# Shaping a Minibinder to the Polar and Hydrophobic Surfaces of LolB

The binding site on LolB, an outer-membrane lipoprotein from *Sulfuriferula*, poses a mixed chemical problem. Its strands expose arginine and lysine beside small serines and alanines, with a leucine-rich patch nearby. A binder must cover the nonpolar surface while compensating polar groups for the water it displaces.

The target sequence is: MMRWWLMLVASVLTGCASAPPRIAVPGLNQAVQERFELDGRMAVRYRNDSSSAAIHWRHRPEIDNLTLSTPLGQTLTALTRDADGVTLVDSEQKTHRAQNVADLTERLLGWQLPLENLAYWIVGHAAPDQTYQVQQDAEHGITRLTQAGWVVTYSRWQQVGGVNLPNKLTLVGRGVEVRLAIGDWKLAGLE

The starting 64-residue minibinder is: MRRPRLTPEEKELYDDAAYFLAMARYGLDEDDIEFFARMIAQRRARRRRRRHSALYRLLYGRPQ

Predicted structure:
């Protein structure tokens, strides 16, 4: 073995080890999907209870509409986030309000749903301006994202209009486990 | 077409079944099966104790 190979390897390793990673979360090779609509099934476990429901979520940067329903289409709850705050109508038709989703869910459920971060995580991206860790493999892309005290695990992906989006993921944090199976995606302006 | 007259417990069971089938579409692993088994066990324990969490009340209202 020639000594010049050792010098070349050392130079490459030294350079790579000293540079901060510039590779962001999943989607460095595709734009963040800031506008989407999805239908799927979800289950949530917290403490000694769990529930499942159909989920419909329409997301825009300035507005969120999220509906949980039965398989037969009966609405269980509906959440709206806009510039004025957050409103949730429960299954008894009672209205609950707060300044943000995290405050509302903490009051109603005892834990904070990070809806702003989830809007990035659900399309396979880390939320901006927060530290994160990501695991990837060549066959599946990103498999795990850790951010803001949550661990997001991606199990299945599909192509939607040339964009890679998750079909199956799990979120674990703050004593909560959320599991999602997304059956249908719609990207705004891409029909 | 008539809507079934289902109790909140029966609606919840249908929701759980629909969730499990949706997950199965993308492949089930041991973690999926364990999560579902725990979910069912928690519902049985909840029914026996007649206790309902804040999450249940949000989705199904106050128990009868």
């Amino acid at each position: 073995m020639m000594r010049w190979w050792l010098m070349l390897v050392a130079s490459v390793l030294t350079g790579c080890a000293s540079a901060p990673p510039r590779i962001a979360v999943p989607g460095l090779n595709q734009a963040v999907q800031e506008r989407f609509e999805l239908d799927g099934r979800m289950a949530v476990r917290y403490r000694n209870d769990s529930s499942s429901a159909a989920i419909h979520w329409r997301h825009r940067p300035e507005i969120d509409n999220l509906t949980l329903s039965t398989p037969l289409g009966q609405t269980l709850t509906a959440l709206t986030r806009d510039a004025d705050g957050v409103t949730l109508v429960d299954s008894e038709q009672k209205t609950h309000r707060a300044q943000n989703v995290a405050d509302l869910t903490e009051r109603l459920l005892g834990w904070q749903l990070p809806l702003e971060n989830l809007a990035y995580w659900i399309v396979g991206h880390a939320a901006p301006d927060q530290t994160y860790q990501v695991q990837q493999d060549a066959e599946h892309g990103i498999t795990r994202l850790t951010q803001a005290g949550w661990v997001v695990t991606y199990s299945r992906w599909q192509q939607v209009g040339g964009v890679n989006l998750p079909n199956k993921l799990t979120l674990v944090g703050r004593g909560v486990e959320v599991r999602l199976a997304i059956g249908d995606w719609k990207l705004a302006g891409l029909e | 077409m008539r809507r079934p007259r289902l109790t909140p417990e029966e609606k919840e069971l249908y929701d759980d079944a629909a969730y499990f089938l949706a997950m199965a579409r993308y492949g089930l692993d041991e973690d999926d099966i364990e999560f579902f088994a725990r979910m069912i066990a928690q519902r049985r324990a909840r029914r026996r104790r007649r206790r309902h969490s804040a999450l249940y009340r949000l989705l199904y209202g106050r128990p009868q």

All structures here are computed, and computation, not experiment, decides whether a mutation strengthens, weakens or maintains binding. Each variant is made from, and compared with, the current lead, initially the starting design. All mutations are in the binder.

## 1. Position 42

Serine in place of Gln42, in helix 2, is predicted to be neutral. Glutamine lies against the target's Arg45, Asn48 and Asp49 and hydrogen-bonds to Ser50 and the Arg47 backbone. The shorter serine only grazes this region, so those contacts appear dispensable or are offset elsewhere. The lead is unchanged.

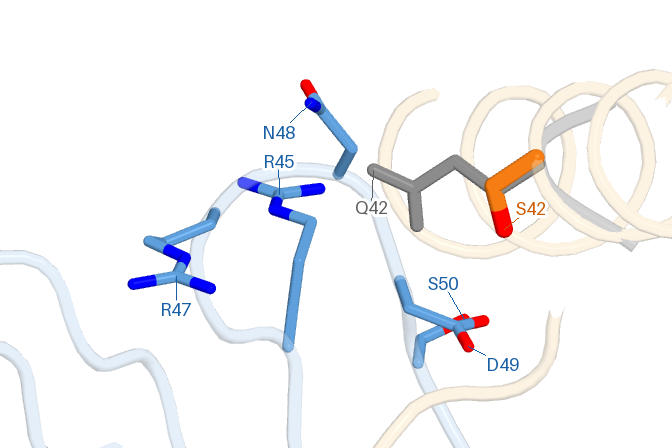
Serine in place of Gln42 near target Arg45 and Arg47 to Ser50, with the old side chain gray, the new one orange and target residues blue. The close-ups each come from a single predicted structure, whose polar contacts are dashed; a bond that most other predictions lack is treated as absent in the text.

## 2. Position 62

Tyrosine in place of Arg62, in the C-terminal tail, is predicted to be tolerated, without gain. It removes a positive charge near the target's Lys94, while the hydrogen bond to Glu92, made by the binder's backbone, survives. Any repulsion was probably mild, and Arg62 stays.

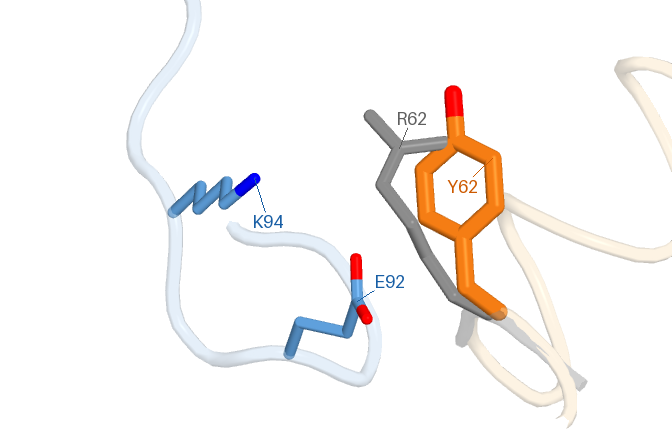
Tyrosine in place of Arg62, beside target Glu92 and Lys94.

## 3. Positions 22 and 53

With aspartate in place of Ala22 (helix 1) and asparagine in place of Ser53 (a loop), the modelled interaction gets weaker. Asp22 adds a salt bridge to the target's Arg41, but Asn53 loses serine's hydrogen bond to target Asp49. The lost bond or the cost of desolvating a carboxylate may outweigh the new pairing. Both mutations are discarded.

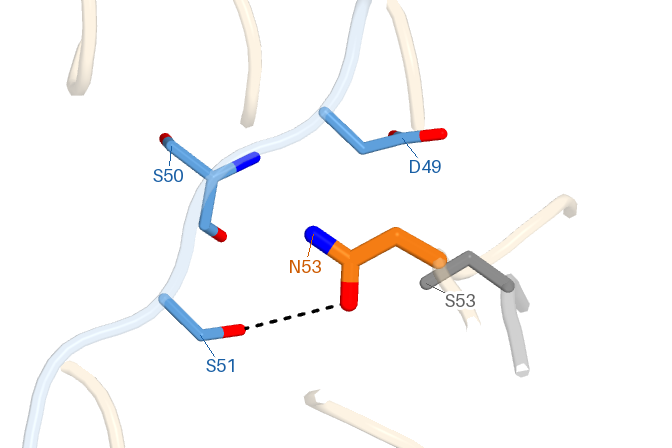
Asparagine in place of Ser53, with target Asp49, Ser50 and Ser51.

## 4. Positions 31 and 38

Serine in place of Asp31 and glutamate in place of Arg38, both in helix 2, are together predicted to stabilize the complex. Asp31 hardly reaches the target's Arg179, whereas Ser31 hydrogen-bonds to it through both backbone and side chain. Glu38 makes little contact with target Arg45 in this model, but removes the like charge that Arg38 placed beside it. Either change could explain the gain, and the pair is carried forward as the current lead.

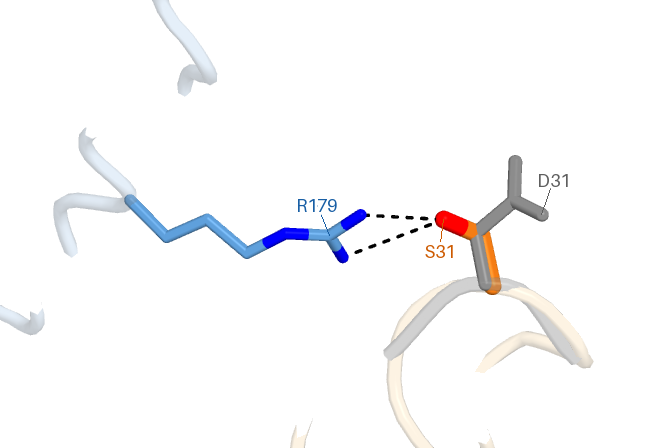
Serine in place of Asp31, beside target Arg179.

## 5. Position 42

Phenylalanine in place of Gln42 leaves predicted binding essentially unchanged. The ring gives up glutamine's hydrogen bonds to the target's Ser50 and rests across Arg45, Asn48, Asp49 and Ser50. Broader contact plausibly balances the lost bonds, and glutamine is retained.

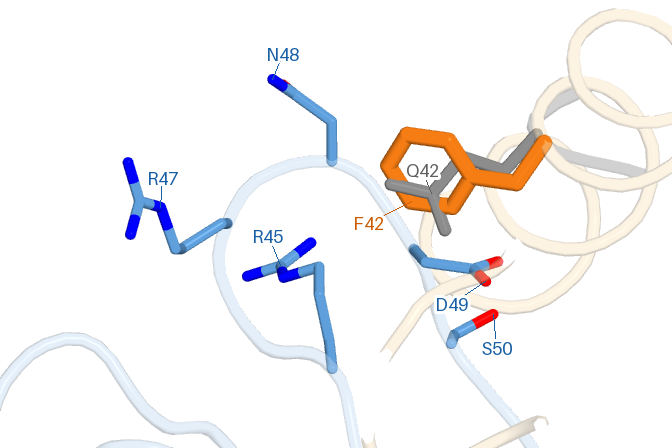
Phenylalanine in place of Gln42, with target Arg45 and Arg47 to Ser50.

## 6. Position 15

Serine in place of Asp15, in helix 1, is predicted to be beneficial. It preserves the binder's backbone hydrogen bond to target Ser52 and the contact with Pro71. Its hydroxyl also bonds to the Ser52 side chain and the backbone of target Ser52 and Ala53. A small group that can both donate and accept hydrogen bonds seems to suit this strand better than a carboxylate, which only accepts. This variant becomes the current lead.

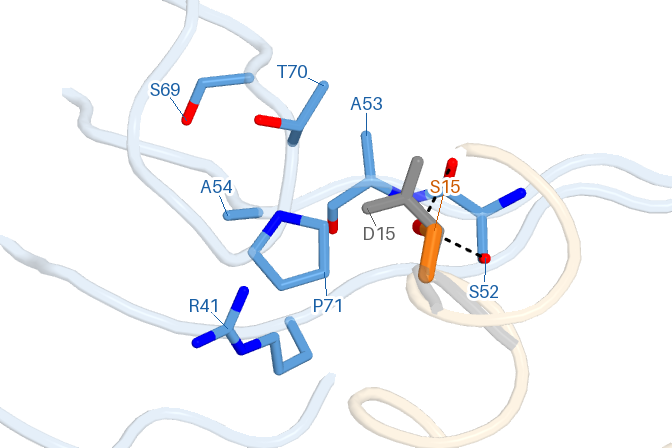
Serine in place of Asp15, among target residues including Ser52, Ala53 and Pro71.

## 7. Positions 17 and 42

Combining leucine in place of Ala17 with phenylalanine in place of Gln42 is predicted to be neutral. Position 17, in helix 1, has no persistent target contact with either side chain, and Phe42 again trades hydrogen bonds for surface contact. Neither is adopted.

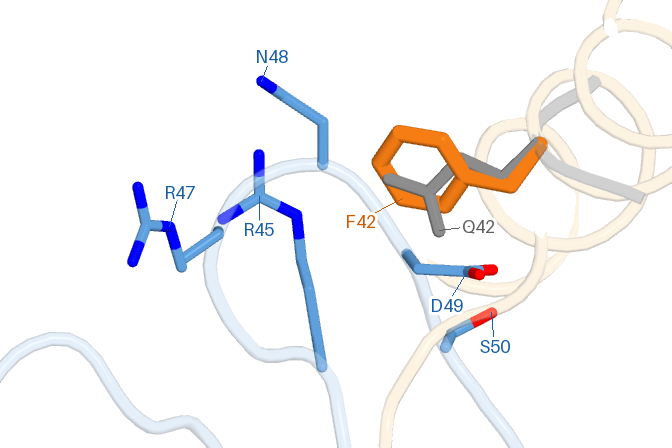
Phenylalanine in place of Gln42, near target Arg45 and Arg47 to Ser50.

## 8. Positions 3 and 42

Leucine in place of Arg3, together with phenylalanine in place of Gln42, is predicted to be severely damaging. No reliable bound arrangement emerges. Phe42 was tolerated earlier, which casts suspicion on Leu3 or the combination. However, Arg3, in the N-terminal tail, has no lasting hold on the target, so the contacts leave this result unexplained. The lead stands.

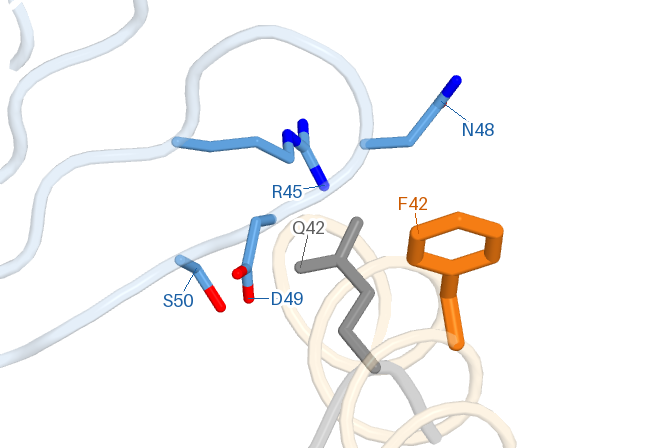
Phenylalanine in place of Gln42, overlaid on the earlier design's pose, with target Arg45, Asn48, Asp49 and Ser50.

## 9. Positions 25 and 42

With glutamine in place of Arg25 and phenylalanine in place of Gln42, the modelled interaction holds steady. Neither residue at position 25, in helix 1, engages the target consistently, and the ring covers the same polar patch as before. The variant is set aside.

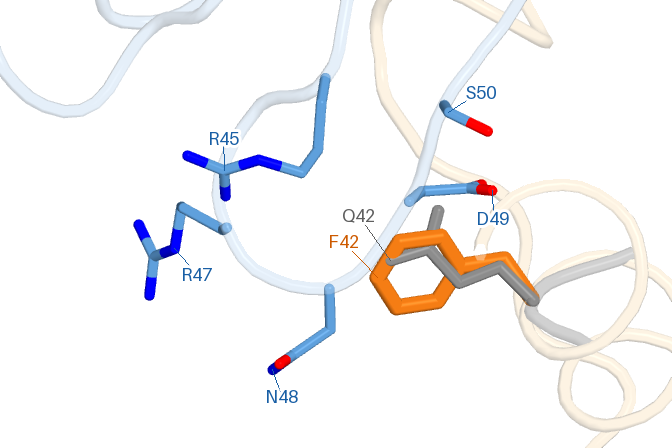
Phenylalanine in place of Gln42, alongside target Arg45 and Arg47 to Ser50.

## 10. Positions 4 and 25

Arginine in place of Pro4 and glutamine in place of Arg25 are jointly predicted to be neutral. Neither the tail position nor the helix position makes sustained target contact, before or after, which is consistent with the lack of effect. The lead remains.

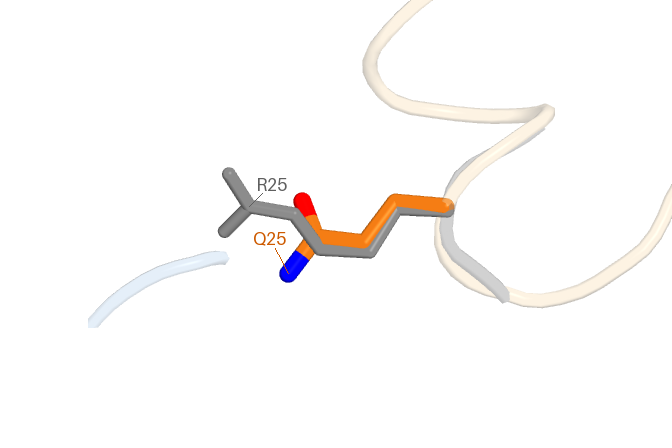
Glutamine in place of Arg25, with no target residue near enough to draw.

## 11. Positions 15 and 16

Methionine in place of Ser15 and serine in place of Asp16 are predicted to destabilize the complex markedly. Met15 spreads over the target's Ser52, Ala53 and Ser69 to Pro71, but lacks the hydroxyl's hydrogen bonds. Ser16 scarcely meets target Ser52, to which aspartate was hydrogen-bonded. Added bulk apparently cannot replace this polar network, although the two losses cannot be separated. Neither mutation is kept.

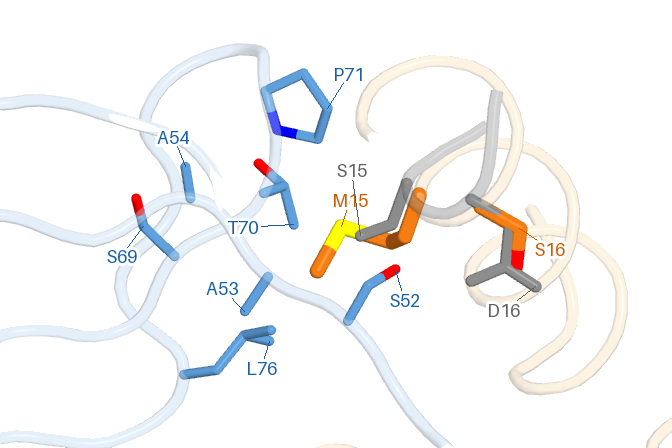
Methionine in place of Ser15 and serine in place of Asp16, with target residues including Ser52, Ala53 and Ser69 to Pro71.

## 12. Positions 11 and 38

Leucine in place of Lys11, in helix 1, and aspartate in place of Glu38 are predicted to be tolerated. Leu11 still touches the target's Thr70 but loses the hydrogen bond to Gln74. In the current lead Glu38 forms a salt bridge with target Arg45; Asp38 preserves it, and the binder's Glu34 joins in. Charge may therefore matter more than length at position 38. The lead is unchanged.

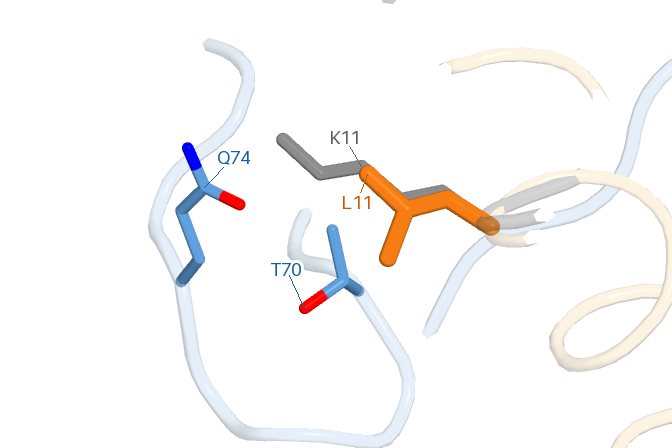
Leucine in place of Lys11, beside target Thr70 and Gln74.

## 13. Positions 19 and 28

Glutamine in place of Tyr19 with tyrosine in place of Leu28 is predicted to be strongly deleterious. The variant cannot be placed on the target with confidence. In the lead, Tyr19 of helix 1 covers the target's Arg41, Met42, Ala43, Ser52 and Arg179, while Leu28, in a loop, only brushes Lys168. Losing the central aromatic ring is the likelier cause, though Tyr28 may contribute. Both are dropped.

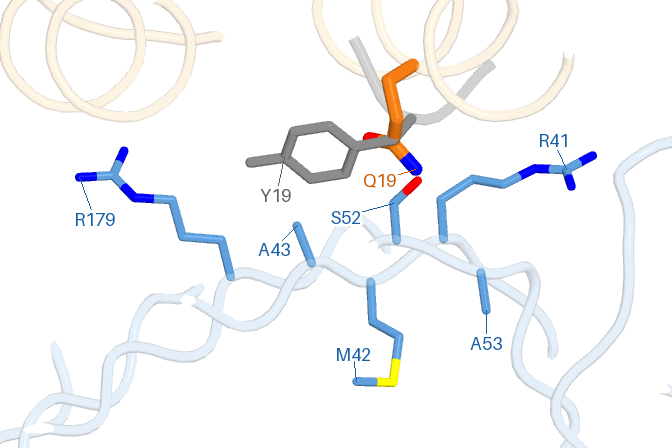
Glutamine in place of Tyr19, overlaid on the earlier design's pose, with target residues including Arg41, Ala43, Ser52 and Arg179.

## 14. Position 58

Isoleucine in place of Leu58, in helix 3, is predicted to be neutral. It exchanges contact with the target's Leu88 for Thr77, remains against Asp90 and keeps the backbone hydrogen bonds to Ser91. Either branched shape appears to fit, and leucine stays.

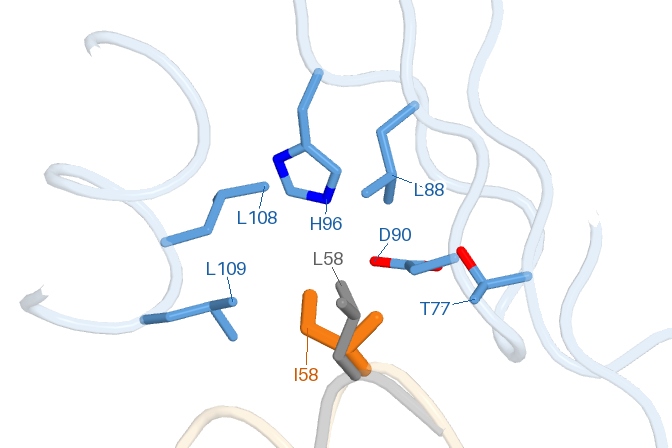
Isoleucine in place of Leu58, among target residues including Thr77, Leu88 and Asp90.

## 15. Position 42

Phenylalanine in place of Gln42, alone on the current lead, neither strengthens nor weakens the modelled interaction appreciably. Hydrogen bonds to the target's Asn48 and Ser50 give way to ring contacts with these residues, Arg45 and Asp49. The exchange again seems even, and glutamine is kept.

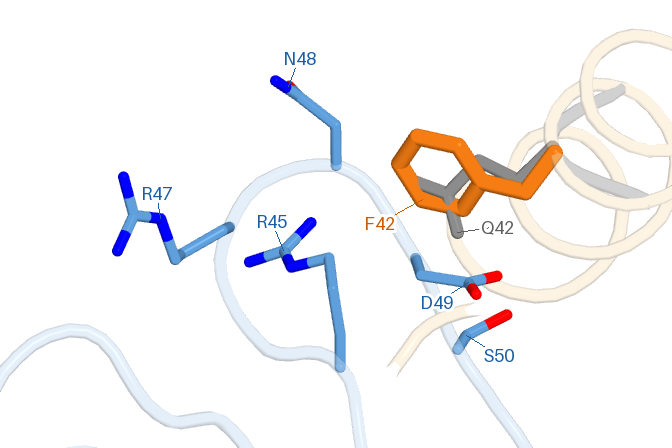
Phenylalanine in place of Gln42, next to target Arg45 and Arg47 to Ser50.

## The resulting design

The best design is variant 6, carrying Ser15, Ser31 and Glu38. Its interface is modelled with confidence, and it is predicted to bind far better than the starting design.

Its sequence is: MRRPRLTPEEKELYSDAAYFLAMARYGLDESDIEFFAEMIAQRRARRRRRRHSALYRLLYGRPQ

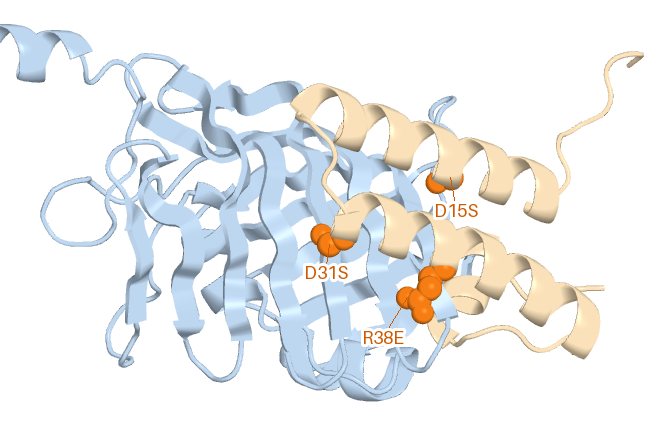
The final complex, with LolB pale blue, the binder pale orange and the side chains that differ from the start as orange spheres.

## What LolB asks of a binder

The predictions favor a small hydroxyl at binder position 15, bonding to the target's Ser52 and Ala53, with Asp16 beside it and an aromatic ring at position 19. Facing the target's basic residues, they favor Ser31 near Arg179 together with an acid at position 38 near Arg45.

Other modelled contacts were never varied. The binder's Tyr26 and Phe35 cover the target's strands, Asp32 pairs with target Lys168 and Arg179, and binder Leu55, Leu59 and Tyr60 meet the leucine-rich patch. Binder positions 11, 42, 58 and 62 accept the replacements tried, without predicted gain.

The predictions disfavor aspartate at position 15 and, less certainly, a positive charge facing target Arg45. They also argue against the pairs Met15 with Ser16, Gln19 with Tyr28, Asp22 with Asn53 and, for unclear reasons, Leu3 with Phe42. Overall, they favor well-placed hydrogen bonds around a preserved aromatic center, and suggest that an extra salt bridge or a larger side chain is no guarantee of improvement.